# Exploring a nanobody's interface with a phage major tail protein

The target is a phage major tail protein, or possibly one domain of it. The binding site is a patch of strands and loops with both hydrophobic and charged side chains.

Target sequence: MSENQKILPVVNISKLYAAHLKTETLEKIDFDTPRYLEGVKQLGIKPKQNSDDYYHEGRKVLTEQTLEDITVTINITDLTDEDECYLMGHKLAKTGGFIRNGNDIAPTVAFLYEADKAQGVKQYGILYAGTCGLGDETIKDQEGKTNYQSKQIQASFRPLINGKWQYKVSSDSPNVTQEFLKNFFNQVTLAEELEEQTDNKVTQ

Starting nanobody: QLQLVESGGGLVQAGGSMRLSCAASGSIKMQTMGWHRQAPGKQRELVAAITDRVTDYDDSVKGRFTISRDNTKNTVYLQMNSLKVEDTAVYYCARWSFNTGEAAYWGQGTQVTVSS

Predicted starting complex, target first:
Amino acid sequence: MSENQKILPVVNISKLYAAHLKTETLEKIDFDTPRYLEGVKQLGIKPKQNSDDYYHEGRKVLTEQTLEDITVTINITDLTDEDECYLMGHKLAKTGGFIRNGNDIAPTVAFLYEADKAQGVKQYGILYAGTCGLGDETIKDQEGKTNYQSKQIQASFRPLINGKWQYKVSSDSPNVTQEFLKNFFNQVTLAEELEEQTDNKVTQ
Amino acid sequence: QLQLVESGGGLVQAGGSMRLSCAASGSIKMQTMGWHRQAPGKQRELVAAITDRVTDYDDSVKGRFTISRDNTKNTVYLQMNSLKVEDTAVYYCARWSFNTGEAAYWGQGTQVTVSS
């Protein structure tokens, strides 16, 4: 058991994939094969938590954190027509491009990402169940120099029905294998908790 | 201080209907919530679960029970139709723990008795 995971800062995001959620029951959760989204510039993950205190005989005996909201923001160079339809539920047009309909329903997607940490370490993550929304669009005149613009995607995330909302692993995490990391983006991993005997230890 | 308070239980004839409510003292918007039941002499078993609009049911109640939620009232409902004597149990409202992925926070329960 090597516990040599270092505490290293995240430097930048390098890869982003998305996958449709197909099946969601307590017995089975299944996703499509992840689809690469080129041009990611930034990924912001903003969970909001509430703290709940529990009291016994006027004394605080427990503080519990509960998740209130998960907002994810992605800045990306641009999206292809197919990527727009994939993420937001729009339809390709016969004449090229895509159509946004008033009753479009955005599918539920996972985001899978890779970020660089210092010293060549990689962080990998999965955000499991999000719905992408339309961002503001500004179409500007060019002012004499090329001024590249990016697109912002905002998504609201929720937990899966099993309660999980994010998985993270670093290339230097204990127990991680290179084979697992090489295949990280080939499927959406439903990571399981390491088994603990908390109920048996406490109650016996 | 999260509290889950069940209501709506009681006595009902077989074939009848009943709706259970579970009022939570805090937000349930981002939570997996559900109902379990425990018949005399049996283990507590899952009946239904809901996250957002996604639902899952035990096979024994599919087509007869409907779980739903009202996030503005922090309330989860279980609509029970075509009730059978075998549905007699204490029904517990539950919230899942994100740490374990299992139901971990429970109400006190409400008795449902289905008479023939």

Numbering runs sequentially along each chain, not by an antibody scheme. At the outset, the nanobody's three binding loops, CDR1 to CDR3, converge on the target's stretch from Arg158 to Gly163. CDR1 also covers the strand around target Leu67, while CDR2 reaches target Glu24 and Leu26. All structures and binding changes here come from computation, not laboratory measurement. Each variant is built on the best design so far, the incumbent, and compared with it.

1. On swapping aspartate 52 to alanine in CDR2 and phenylalanine 98 to proline in CDR3, predicted binding is about the same. Position 52 loses its salt bridge to target Arg158, and position 98 trades packing against target Leu67, Pro159 and Gly163 for glancing contact. The contacts do not explain why this costs so little, although binder Leu2 now meets target Glu64. The starting design stays.

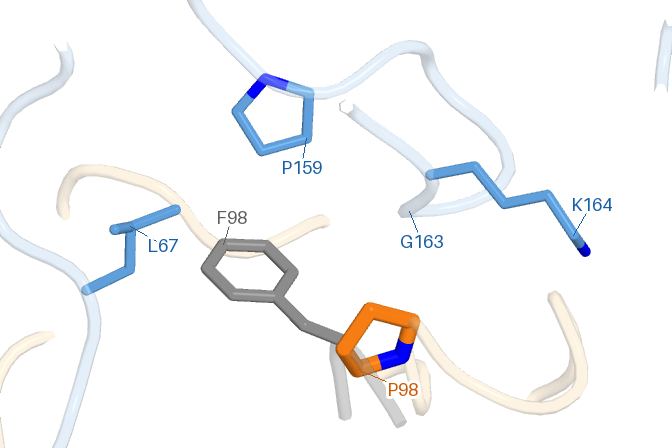
Phenylalanine 98 (gray) to proline (orange), with target Leu67, Pro159, Gly163 and Lys164 in blue. These views use one predicted model apiece and draw its polar contacts as dashes; the description keeps to bonds found in a majority of the models.

2. The variant with threonine 32 to methionine in CDR1 and tyrosine 105 to arginine in CDR3 is predicted to lose affinity, and is dropped. Binder Thr32 hydrogen-bonds to the backbone of target Leu160 and Ile161, whereas Tyr105 has no consistent partner on the target. No reliable bound structure emerges. Losing threonine's small, hydroxyl-bearing side chain is the likelier cause, but neither swap is isolated.

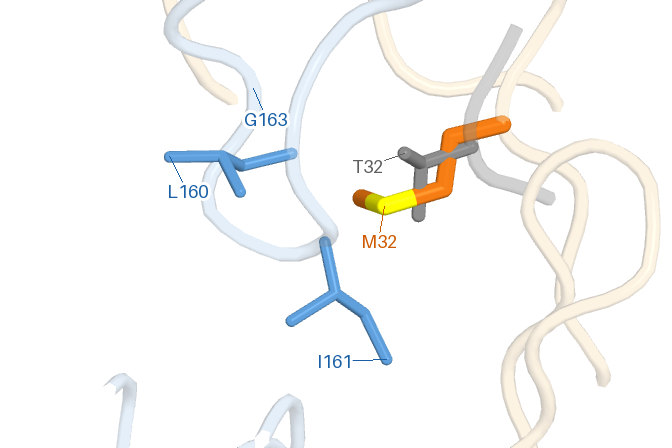
Threonine 32 to methionine, beside target Leu160, Ile161 and Gly163.

3. With valine 54 to leucine and aspartate 56 to tyrosine, both in CDR2, the modelled grip is far weaker. In the incumbent, which stays, Val54 rests against target Glu24, and Asp56 lies on target Thr25 and Leu26, hydrogen-bonding to the latter's backbone. The variant cannot be placed with confidence, so crowding by the larger side chains is only a guess.

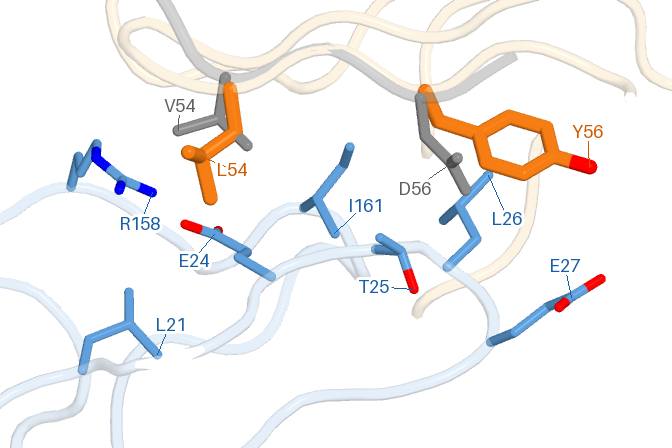
Valine 54 to leucine and aspartate 56 to tyrosine, overlaid on the incumbent's pose near target Glu24, Thr25 and Leu26.

4. Carrying valine 54 to arginine in CDR2 and asparagine 99 to leucine in CDR3, the binder falls far below the incumbent in predicted binding and is set aside. Its position on the target is unresolved. Binder Asn99 only grazes target Glu193, so suspicion falls on position 54. Arginine might seem a natural partner for target Glu24, but compact shape may matter more, and target Arg158 is nearby.

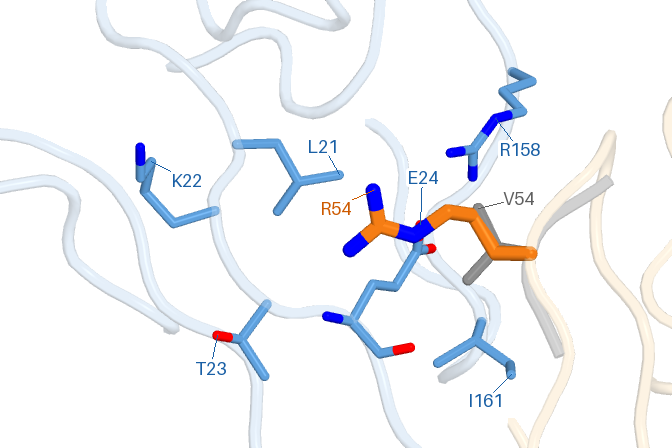
Valine 54 to arginine, near target Glu24, Arg158 and Ile161.

5. On changing threonine 51 to phenylalanine in CDR2, computed binding suffers badly. Binder Thr51 nestles against target Pro159, Leu160 and Ile161, and this swap alone leaves no convincing complex. The aromatic ring probably cannot fit so close to the loop. Threonine stays.

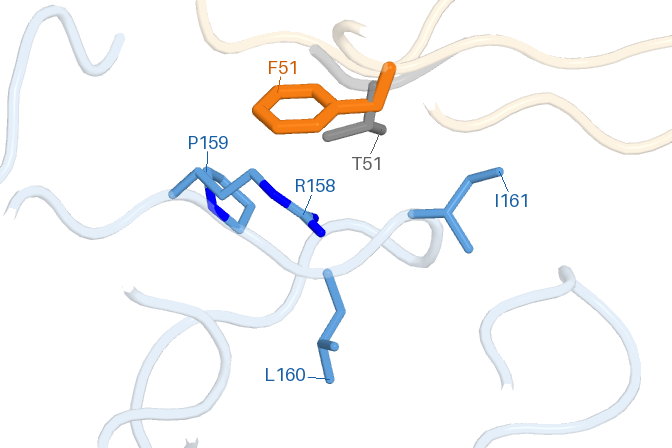
Threonine 51 to phenylalanine, against target Arg158 through Ile161.

6. The variant combining aspartate 56 to leucine in CDR2 with asparagine 99 to serine and threonine 100 to serine in CDR3 is expected to lose much affinity, and is discarded. Leucine's side chain cannot hydrogen-bond to the backbone of target Leu26. Binder Thr100 bonds to target Glu193 through backbone, which serine could in principle preserve. With no dependable structure, the blame remains unassigned.

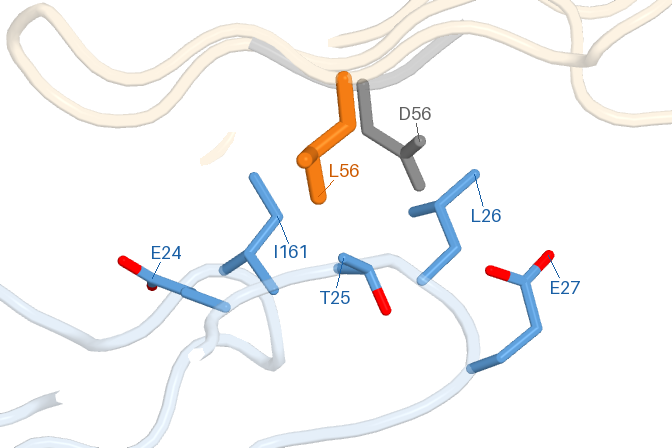
Aspartate 56 to leucine, beside target Thr25, Leu26 and Glu27.

7. With phenylalanine 98 to tyrosine and asparagine 99 to aspartate in CDR3, the binder is predicted to grip about as well as before. Tyrosine keeps the ring's contacts with target Leu67, Pro159 and Gly163, and aspartate merely brushes target Lys164 and Glu193. The added hydroxyl and charge seem tolerated, and the incumbent is unchanged.

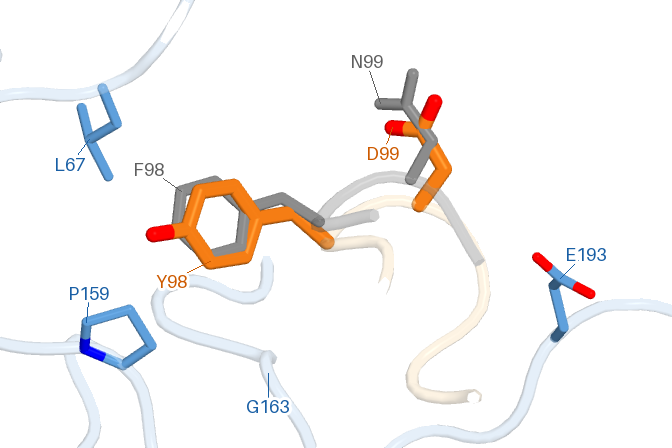
Phenylalanine 98 to tyrosine and asparagine 99 to aspartate, with target Leu67, Pro159, Gly163 and Glu193.

8. Carrying glutamine 31 to tyrosine in CDR1, the binder outperforms the incumbent in predicted binding. Glutamine only skims target Thr66 and Leu67, whereas tyrosine packs against both and hydrogen-bonds to the Leu67 backbone. A broad ring with a polar tip appears to suit this strand, even though binder Met30 loses contact with target Pro159 and binder Asp52 loses its salt bridge. This variant becomes the incumbent.

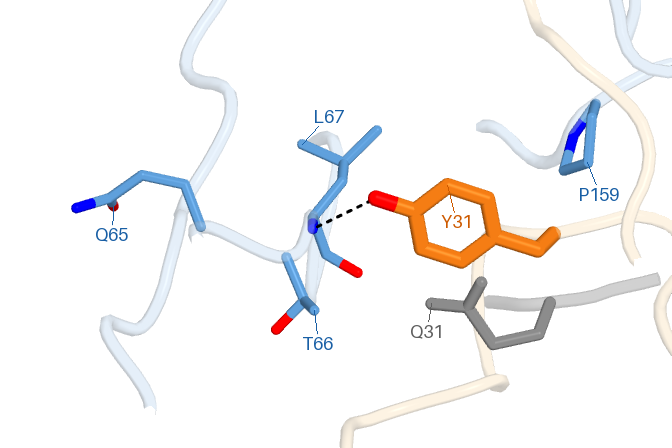
Glutamine 31 to tyrosine, alongside target Gln65, Thr66 and Leu67.

9. On swapping aspartate 56 to asparagine in CDR2, predicted binding suffers. The hydrogen bond to target Leu26 survives, but binder positions 56 and 49 stop packing against that leucine, and binder Thr51 loses a hydrogen bond to the backbone of target Pro159. New CDR3 contacts with target Leu26, Gly163 and Glu193 apparently do not make up for a looser CDR2. The swap is not kept.

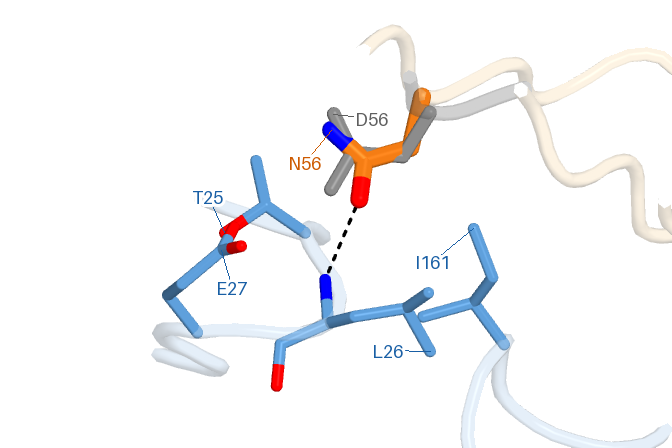
Aspartate 56 to asparagine, with target Thr25, Leu26 and Glu27.

10. The variant with arginine 53 to threonine in CDR2 and phenylalanine 98 to proline in CDR3 is predicted to gain affinity, and both swaps carry forward. Position 53 has no stable contact before or after. Phenylalanine, which in this incumbent leans on target Trp165, gives way to a proline that just reaches target Gly163 and Lys164. Meanwhile, binder Trp96 replaces Asp56 in packing against target Leu26. Proline may reshape CDR3, but the direct contacts do not explain the gain, and neither swap can claim it alone.

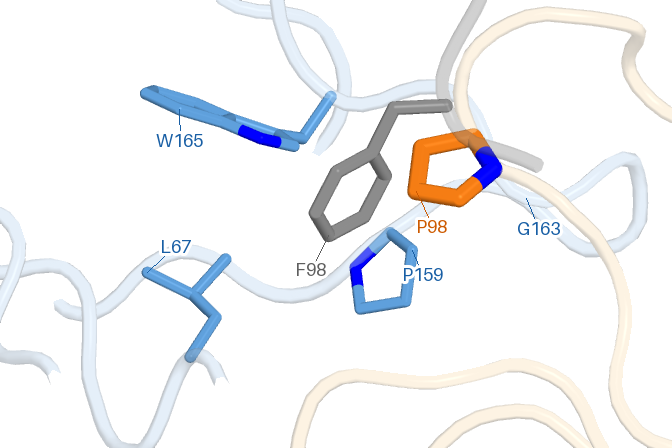
Phenylalanine 98 to proline, near target Leu67, Pro159, Gly163 and Trp165.

11. With aspartate 52 to serine in CDR2, the modelled grip weakens, so aspartate stays. Serine hardly reaches target Arg158, against which aspartate packs. Binder Thr51 also loses its hold on target Pro159 and Leu160, while contacts elsewhere reshuffle. An acid beside arginine plausibly helps seat CDR2 here, although alanine's tolerance in variant 1 suggests that this depends on the accompanying swaps.

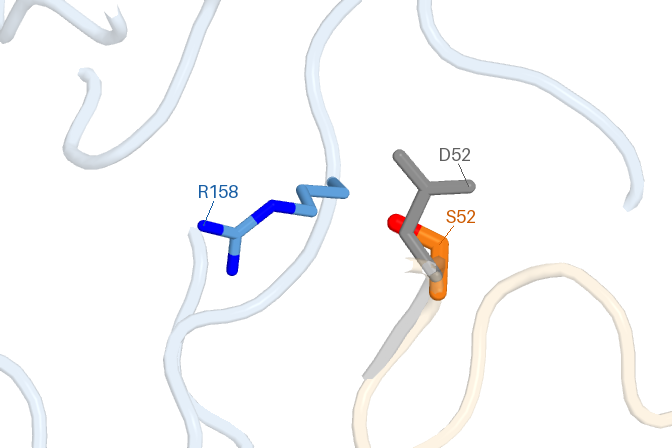
Aspartate 52 to serine, next to target Arg158.

12. Carrying methionine 30 to tyrosine in CDR1 and arginine 95 to glutamine in CDR3, the binder trails the incumbent by a wide margin in predicted binding. No trustworthy complex results, and the pair is dropped. Binder Met30 lies along target Leu67 to Ile70 and touches Arg158, while binder Arg95 by now only grazes target Thr66. A rigid ring may be unable to follow the surface as flexible methionine does.

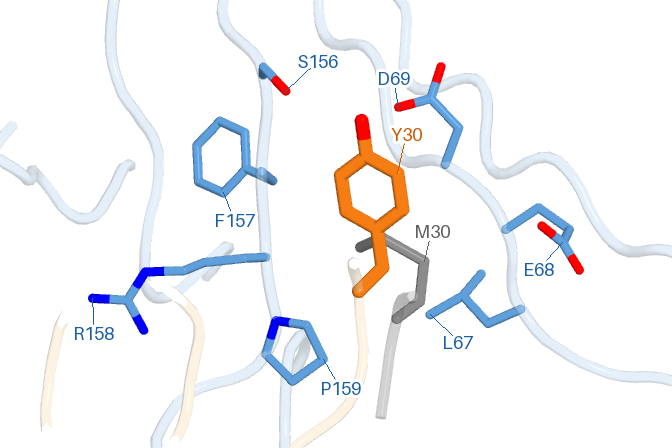
Methionine 30 to tyrosine, among target Leu67, Glu68, Asp69 and Arg158.

13. On combining methionine 30 to aspartate, valine 54 to tryptophan and proline 98 to threonine, one in each CDR, computed binding drops sharply. The variant has no clear placement and is rejected. A short acid could forfeit methionine's packing, tryptophan could crowd target Glu24, and threonine could loosen CDR3, but these effects cannot be separated.

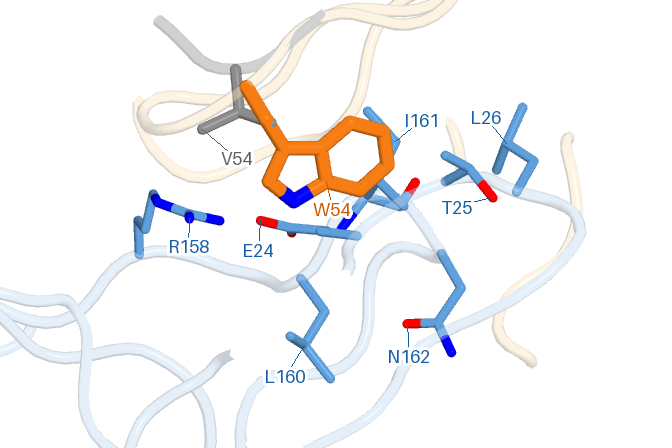
Valine 54 to tryptophan, overlaid on the incumbent's pose near target Glu24, Arg158 and Ile161.

14. The variant with aspartate 56 to glycine in CDR2, plus tryptophan 96 to phenylalanine and asparagine 99 to lysine in CDR3, is expected to gain affinity and becomes the incumbent. Glycine gives up the hydrogen bond to target Leu26, the ring at 96 shifts from target Leu26 and Asn162 to Gly163, and lysine only brushes target Lys164. Binder Met30 and Thr32 shed some contact, and binder Asp58 and Asp59 approach the like-charged target Glu27. These contacts do not explain the gain. Perhaps smaller residues at 56 and 96 let the binder settle more comfortably.

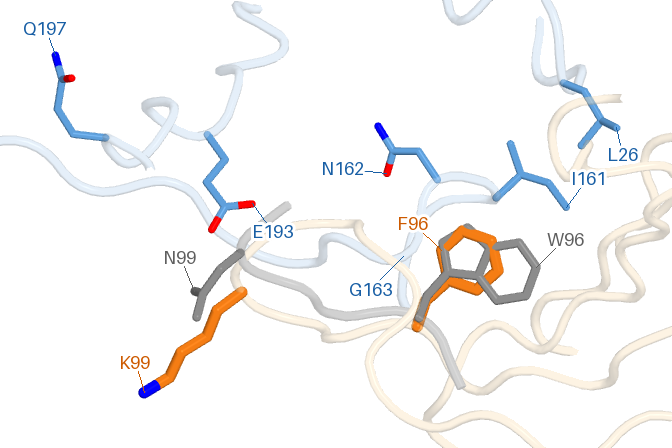
Tryptophan 96 to phenylalanine and asparagine 99 to lysine, with target Leu26, Asn162, Gly163 and Glu193.

15. With tyrosine 31 to glutamate in CDR1 and lysine 99 to tyrosine in CDR3, the binder is predicted to grip less well, and neither swap is kept. Glutamate loses both the packing and the backbone hydrogen bond at target Leu67, while position 99 loses only a faint contact with target Lys164. Together with variant 8, this points to the missing ring at 31.

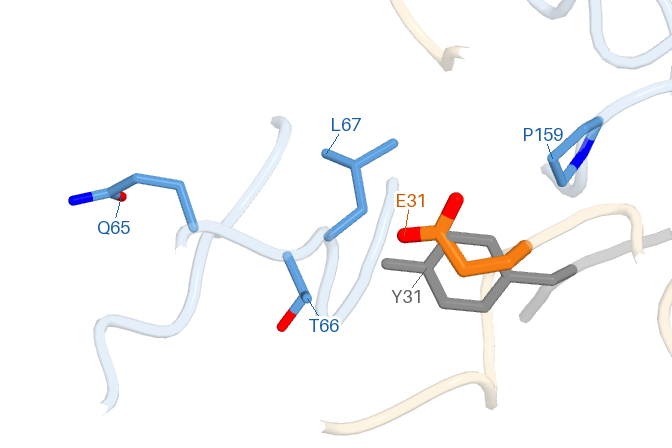
Tyrosine 31 to glutamate, alongside target Gln65, Thr66 and Leu67.

The best design overall is variant 14, which includes the swaps from variants 8 and 10. It is predicted to bind far better than the start, with a confidently modelled interface.

Final sequence: QLQLVESGGGLVQAGGSMRLSCAASGSIKMYTMGWHRQAPGKQRELVAAITDTVTGYDDSVKGRFTISRDNTKNTVYLQMNSLKVEDTAVYYCARFSPKTGEAAYWGQGTQVTVSS

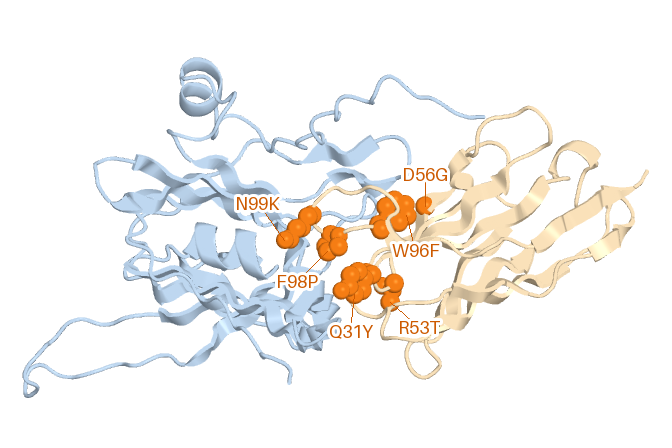
The final complex, with the target pale blue, the binder pale orange and side chains that differ from the start as orange spheres.

For this target, the predictions favor an interface carried mainly by CDR1 and CDR2. Along the target's Leu67 strand, they prefer flexible methionine at binder position 30 and tyrosine at 31, the only gain traced to a single swap. Against the target's Pro159 to Ile161 loop, they favor small hydrogen-bonding threonines at 32 and 51. Binder Asp52 and compact Val54 meet target Arg158, while the binder's framework Leu46 covers target Leu26.

Binder Thr53, Gly56, Phe96, Pro98 and Lys99 are supported only in the combinations tried. The predictions argue directly against a bulky ring at 51, serine at 52 and asparagine at 56. More tentatively, since those swaps come in groups, they discourage larger side chains at 32, 54 and 56, a ring at 30, and an acid at 30 or 31.